The target was a Nudix hydrolase domain-containing protein.

Target sequence: MVKRFALGWVLSSVPQDDDPQAWIMVRNSQRGWELPGGWVEDGERPEEAALRELFEETGLLGRATHVHSDFFENGDLVRIVVGDEPSPIGWESSDHAIVEVGWCLEIPELQDWEESEIQRAIDHDWSVSEPLSSSS

Starting nanobody, numbered sequentially along the chain: QVQLVESGGGLVQAGGSLRLSCAASGINFDSYVMAWYRQDPGKQRALVARIRVGGSTDYDDSVKGRFTISRDNAKNTVHLQMNSLKPEDTAVYYCNARFIYVDLEYWGQGTQVTVSS

Structure prediction before any mutation:
Amino acid sequence: MVKRFALGWVLSSVPQDDDPQAWIMVRNSQRGWELPGGWVEDGERPEEAALRELFEETGLLGRATHVHSDFFENGDLVRIVVGDEPSPIGWESSDHAIVEVGWCLEIPELQDWEESEIQRAIDHDWSVSEPLSSSS
Amino acid sequence: QVQLVESGGGLVQAGGSLRLSCAASGINFDSYVMAWYRQDPGKQRALVARIRVGGSTDYDDSVKGRFTISRDNAKNTVHLQMNSLKPEDTAVYYCNARFIYVDLEYWGQGTQVTVSS
């Protein structure tokens, strides 16, 4: 059985001046800066896993808008929009594996991830991904 | 099924060399940080050397300049070249694979390295 994971590409719905959209990253104590997310549990959809993990790791509540299946080997990337305003001040996670949460405008110094992984997400054209229904 | 199989351990005289190999099946190295750990009797495993997907490495201070970690992503192998061996290097050495995206880690069975004086 191939276990799958889902990571979140998390953006703000709050309009910012005119510059690049900020996205959320978390600093894992073992892996360094990465995208929030985790394993997809039995009976869970990828977007549900990404939203659950986002809340656990960052405290943020969001709405998933798109899923790109297999963006990673055995993993999905989920586009999530939160209502929070981006800020340069990071915060602590209640998840002990996460030592810092923050909004990024540029790729931070990475440990295990390569910059090309993040850059691919920055450059991703979400119009080719599966849209999710608005809340019903 | 994931397997990490170490080889290349054994008995060697102080000042000698050994090359440890770890062959992986069931994973793709492109998404794993690979490492060698050692375990002394009664102690927890300690990092010896680590090599990331992009090729950057970390070494424990006690082995810098003597040990070299390398990986061949096409063959799914990682190696530890151990030169100028000392009796203090005697331990069981374990191959480790750590997934970069989520919590997932695999260990080999270990290979004994014994350095006689």

All structures and outcomes here were computed predictions, not laboratory measurements.

The first mutant carried I100W in CDR3, where isoleucine lay against target D112 and made a backbone hydrogen bond to target W113. The predicted effect on binding, judged against the starting design, was a large reduction. The mutant could not be placed reliably on the target, perhaps because the indole was too bulky. The starting design remained the template, meaning the best design so far.

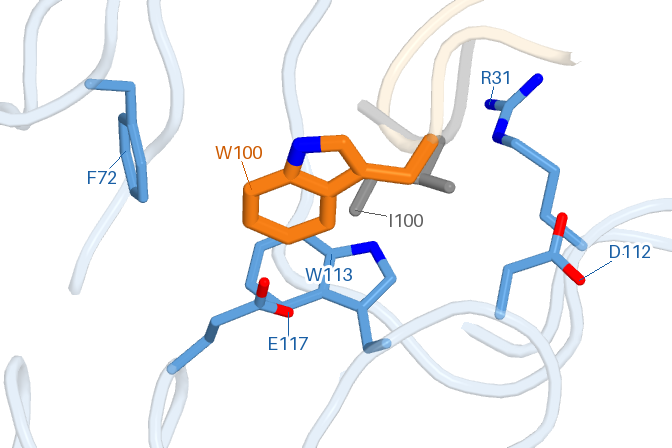
I100W is shown with target R31, F72, D112, W113 and E117 (old side chain gray, new orange, target residues blue). Dashes in these pictures mark polar contacts in a single prediction; the text counts only contacts that most of the models share.

The next mutant paired I100K with V102A, also in CDR3, where valine touched target F5, G38 and W39. These swaps left the binder's modelled hold tighter, and both entered the template. K100 kept the isoleucine's contacts and added a salt bridge to target E117. A102 touched target G38 and W39, and binder F99 now also reached that tryptophan. A slender, positive side chain plausibly suited this acidic patch, although neither swap was tested alone.

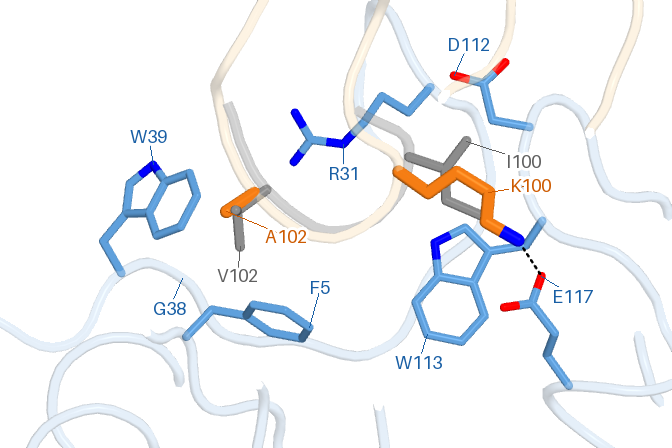
I100K and V102A are shown with target F5, G38, W39, D112, W113 and E117.

N28K in CDR1 was combined with Y101K in CDR3. N28 hydrogen-bonded to target E73, while Y101 nestled among target F5, L7, F72, W113 and E117, hydrogen-bonding to the last. With these swaps, the binder was predicted to hold the target far less firmly than the template did. No dependable binding position emerged. Putting a charge in a largely hydrophobic pocket was a likely cause, but N28K may have contributed.

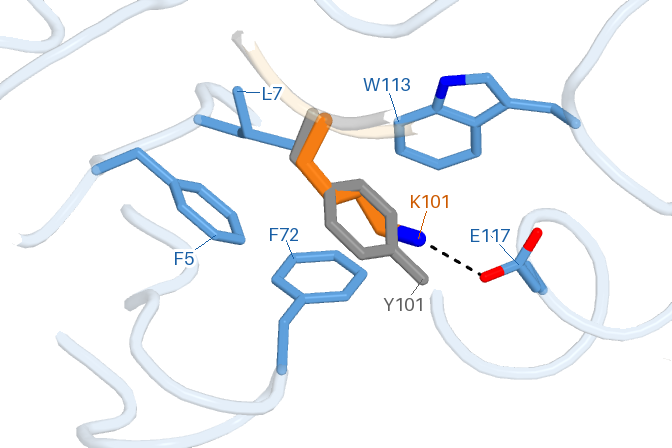
Y101K is shown with target F5, L7, F72, W113 and E117.

F99L replaced a CDR3 ring that rested on target F5 and W39. Predicted binding deteriorated sharply versus the template. Leucine reached only W39. Although binder K100 gained contacts, Y101 and A102 lost their packing against target E117 and G38, respectively, and binder D103 lost its backbone hydrogen bond to target W39. The ring may have both bridged the target's aromatics and positioned the loop.

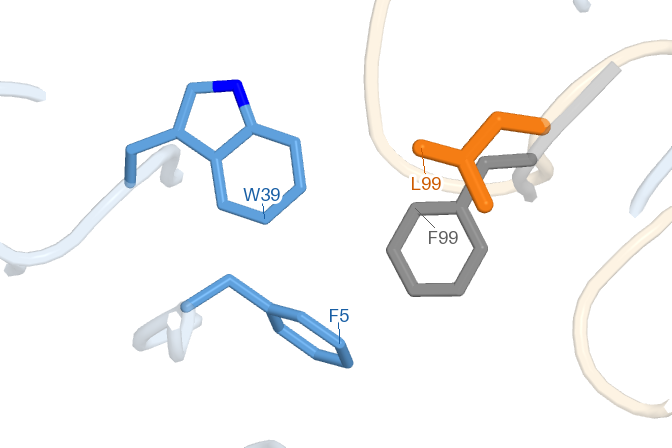
F99L is shown with target F5 and W39.

A102T enlarged the CDR3 residue lying against target G38 and W39. Its computed effect on binding was about neutral, and the template kept alanine. Threonine touched target W39 and made a backbone hydrogen bond to target R31, while binder K100 gained packing against target W113. These gains may have offset the lost contact with target G38.

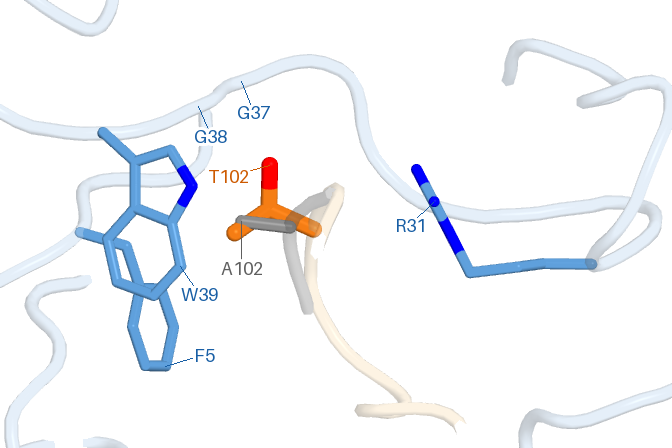
A102T is shown with target F5, R31, G37, G38 and W39.

N28D and Y101R together altered the binder's hydrogen-bond partner for target E73 and its tyrosine in the aromatic pocket. They left the predicted hold much looser than the template's. D28 put a negative charge beside target E73. R101 formed a salt bridge with target E117 and touched target F5, F72 and W113, but not L7. Charge repulsion, poorer pocket filling or both could have been responsible.

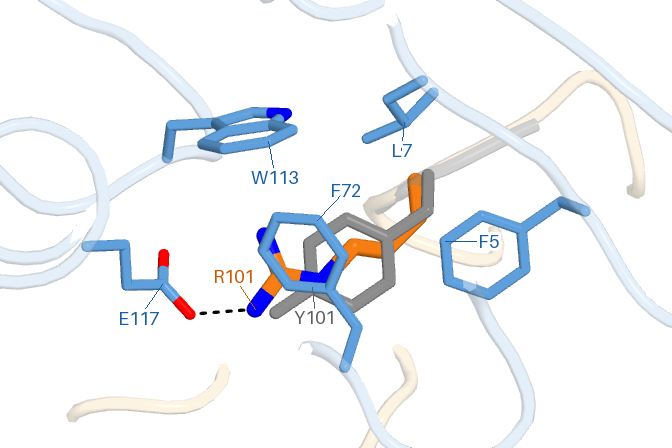
Y101R is shown with target F5, L7, F72, W113 and E117.

Y101R was then made alone, replacing the same pocket tyrosine while retaining binder N28. With this swap, the modelled binder held the target far less firmly than the template did. Its placement was uncertain. Arginine was thus damaging even without N28D, suggesting that a charge near target E117 could not substitute for an aromatic ring and its hydroxyl.

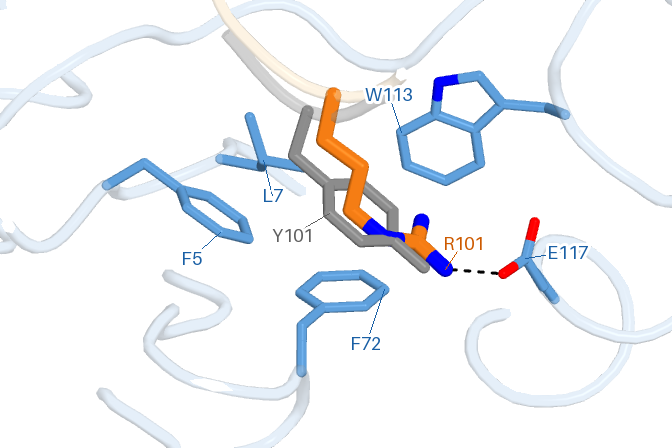
The single swap Y101R is shown with target F5, L7, F72, W113 and E117.

D58N changed a CDR2 residue that had no lasting contact with the target. Predicted binding improved over the template, and the swap was carried forward. Asparagine made no lasting contact either, so the contacts did not explain the gain. Removing a negative charge might have eased the approach to an acidic target.

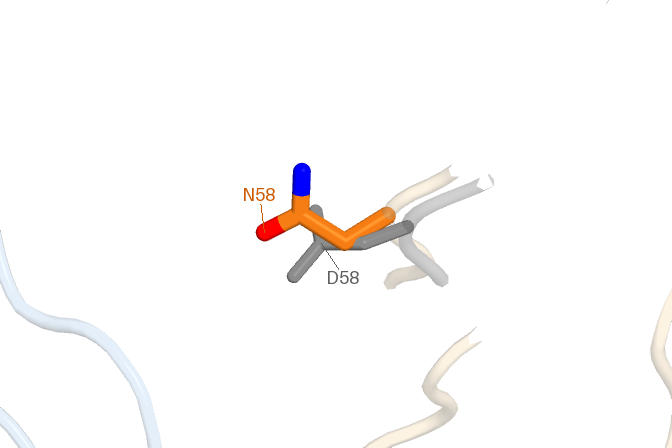
D58N is shown with no target residue close enough to draw.

E105D shortened a CDR3 side chain that only grazed target Q30. The expected effect on binding was essentially neutral, and the template was unchanged. Aspartate kept the charge but made no persistent contact, suggesting that the brush with the target had mattered little.

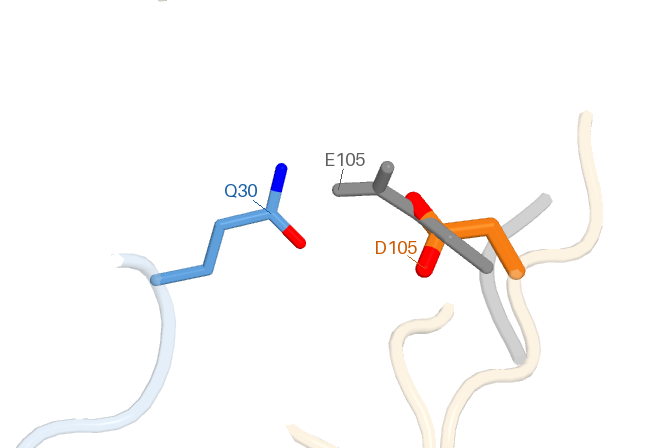
E105D is shown with target Q30.

A102Y placed an aromatic ring where the binder's alanine met target G38 and W39. It left the computed hold much looser than the template's. Tyrosine touched only target W39, which binder F99 no longer reached, while binder S31 gained a hydrogen bond to target E73. Since valine, alanine and threonine had all been accommodated, the ring was probably too large.

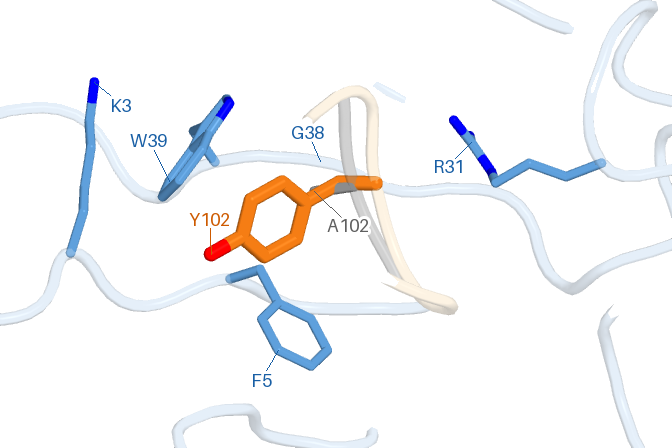
A102Y is shown with target K3, F5, R31, G38 and W39.

V33N in CDR1 was paired with R98M in CDR3. V33 leaned on target D112, while R98 lay along target Q30 and R31 and hydrogen-bonded to the Q30 backbone. With both swaps, the binder was predicted to grip far less firmly than the template. N33 kept its contact and added a hydrogen bond to target D112, whereas M98 kept the packing but lost the hydrogen bond. That loss, or the cost of burying a polar amide, might explain the result, but the swaps were not separated.

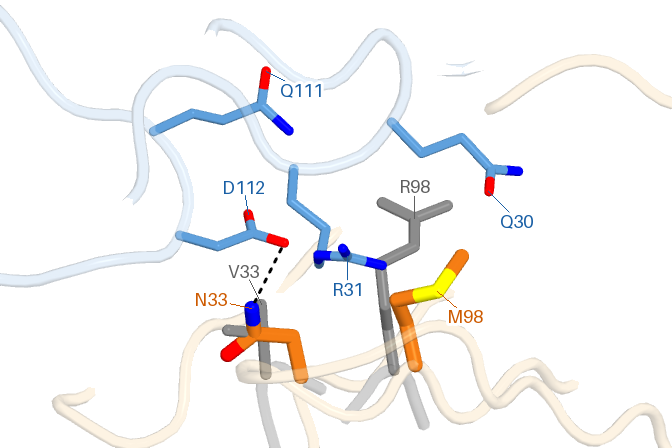
R98M and V33N are shown with target Q30, R31, Q111 and D112.

S56I replaced a CDR2 serine that made no consistent target contact. Modelled binding improved, and the swap joined the template. Isoleucine also made no consistent contact, and binder R52 lost a hydrogen bond to the backbone of target Q111. The contacts did not account for the gain, though the branched side chain might have influenced the loop's shape.

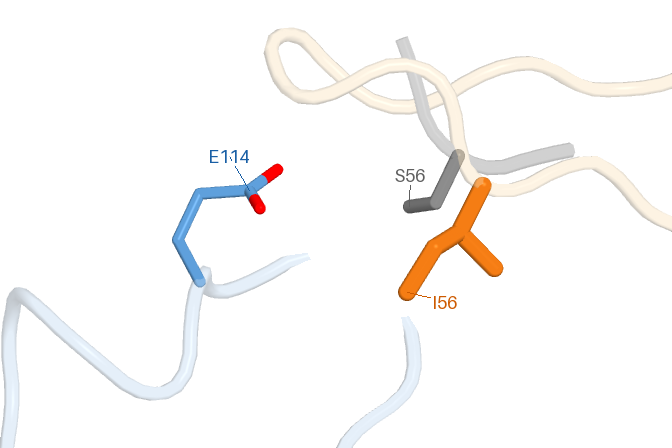
S56I is shown with target E114.

F99R introduced a charge where the binder's phenylalanine spanned target F5 and W39. The predicted effect, judged against the template, was a large reduction in binding. Arginine left both aromatics and hydrogen-bonded to the backbone of target E73, and binder K100 lost its packing against target D112 and W113. New polar contacts elsewhere apparently did not compensate. As with leucine, the result pointed to a need for the ring.

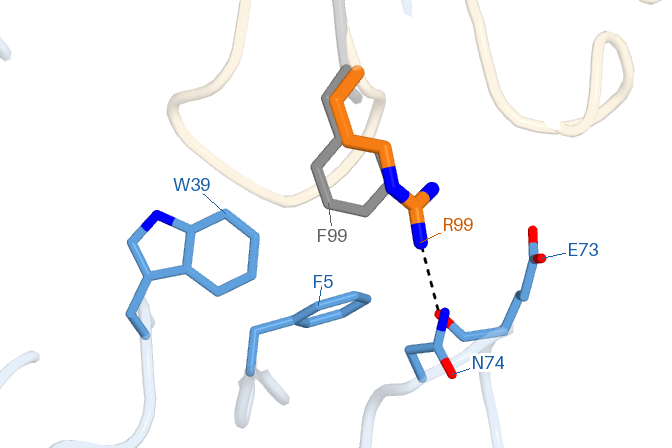
F99R is shown with target F5, W39, E73 and N74.

D103S replaced a CDR3 aspartate that formed a salt bridge with target R31 and a backbone hydrogen bond to target W39. It left the predicted hold much as it was, and the template kept aspartate. Serine preserved only the backbone bond, so the salt bridge appeared dispensable.

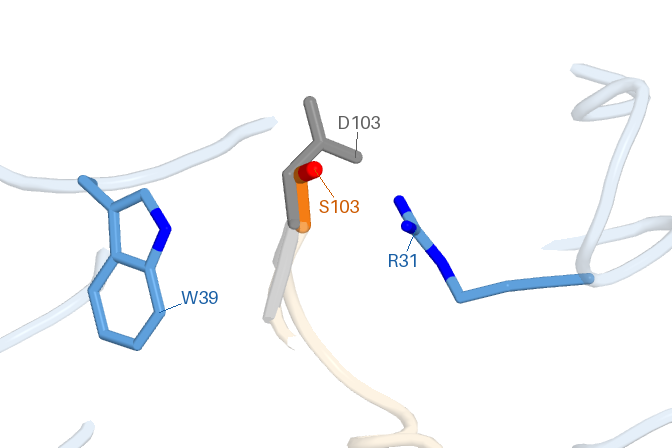
D103S is shown with target R31 and W39.

R52N in CDR2 was combined with R98Y in CDR3. R52 hydrogen-bonded to the backbones of target L110 and W113, touched D112 and E114, and formed salt bridges with E114 and E115; binder R98 engaged target Q30 and R31. With these swaps, the binder was expected to hold far less firmly than the template. N52 made only a hydrogen bond to the backbone of target Q111, and Y98 touched only target R31. Binder G54, K100 and Y101 also lost contacts. Removing two positive charges probably suited this acidic target poorly, though neither swap could be singled out.

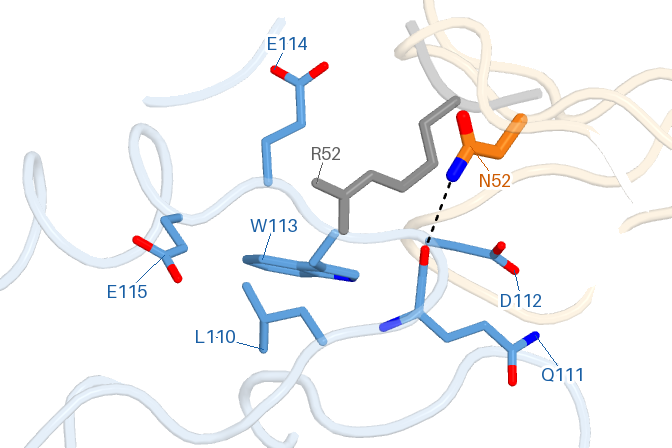
R52N is shown with target L110, Q111, D112, W113, E114 and E115.

V33W enlarged the CDR1 residue resting against target D112. Computed binding deteriorated greatly versus the template. No reliable bound arrangement was found, possibly because tryptophan could not fit the space that valine had occupied.

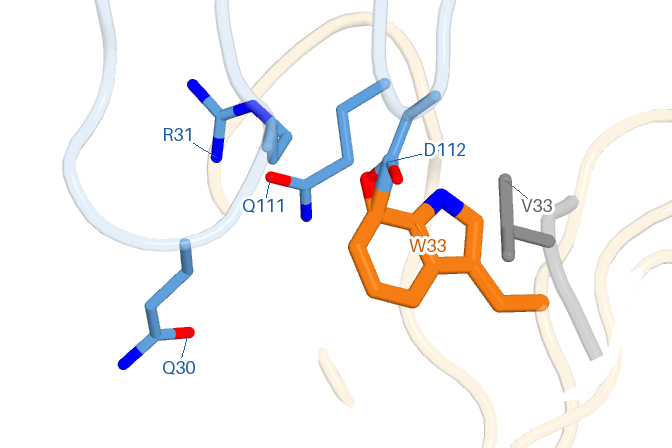
V33W is shown with target Q30, R31, Q111 and D112.

V53R changed a CDR2 residue that made a backbone hydrogen bond to target E114. Its predicted effect on binding was roughly neutral, and the template kept valine. The bond persisted, probably because it did not depend on the side chain. Binder R50 gained a salt bridge with target D112, while binder R52 lost its hydrogen bond to target L110, perhaps an even trade.

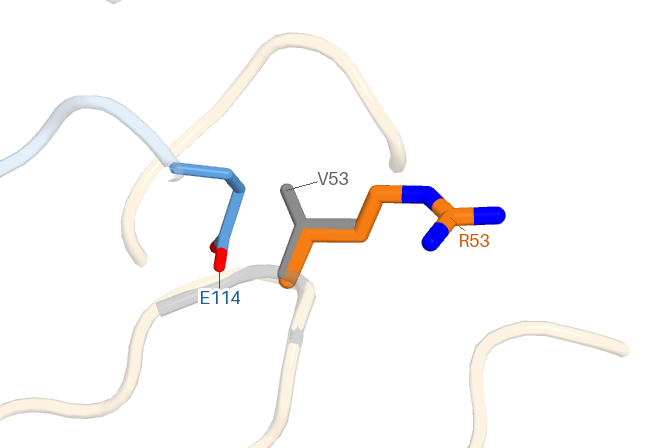
V53R is shown with target E114.

The best design carried S56I, D58N, I100K and V102A, and was predicted to bind far better than the starting nanobody, with a confidently modelled interface.

Final sequence: QVQLVESGGGLVQAGGSLRLSCAASGINFDSYVMAWYRQDPGKQRALVARIRVGGITNYDDSVKGRFTISRDNAKNTVHLQMNSLKPEDTAVYYCNARFKYADLEYWGQGTQVTVSS

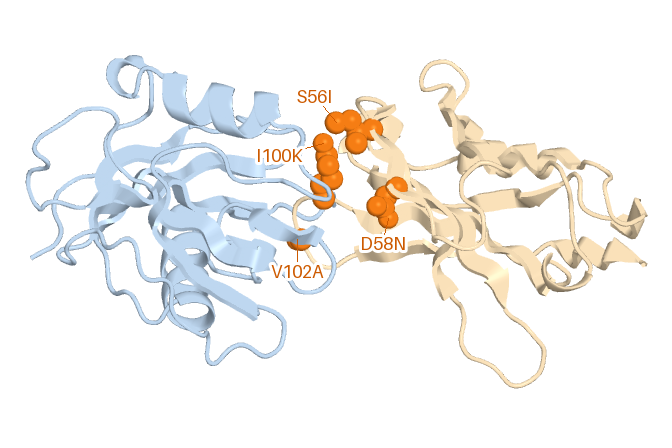
The final complex is shown with the target pale blue, the binder pale orange and the changed side chains as orange spheres.

Overall, the predictions favored a binder that met the target's hydrophobic patch with aromatic rings and its acidic stretch with positive charges. In CDR3, that meant F99 across target F5 and W39, Y101 in the pocket lined by target F5, L7, F72 and W113, and a small residue at position 102. Binder K100 paired with target E117, R52 with target E114 and E115, and R98 with the backbone of target Q30, although support for these basic residues came from double swaps. Outside the direct contacts, the predictions preferred binder I56 and N58, while positions 53, 103 and 105 tolerated the swaps tried. They disfavored bulky rings at binder positions 33, 100 and 102, leucine or arginine at 99, and a positive side chain in place of Y101.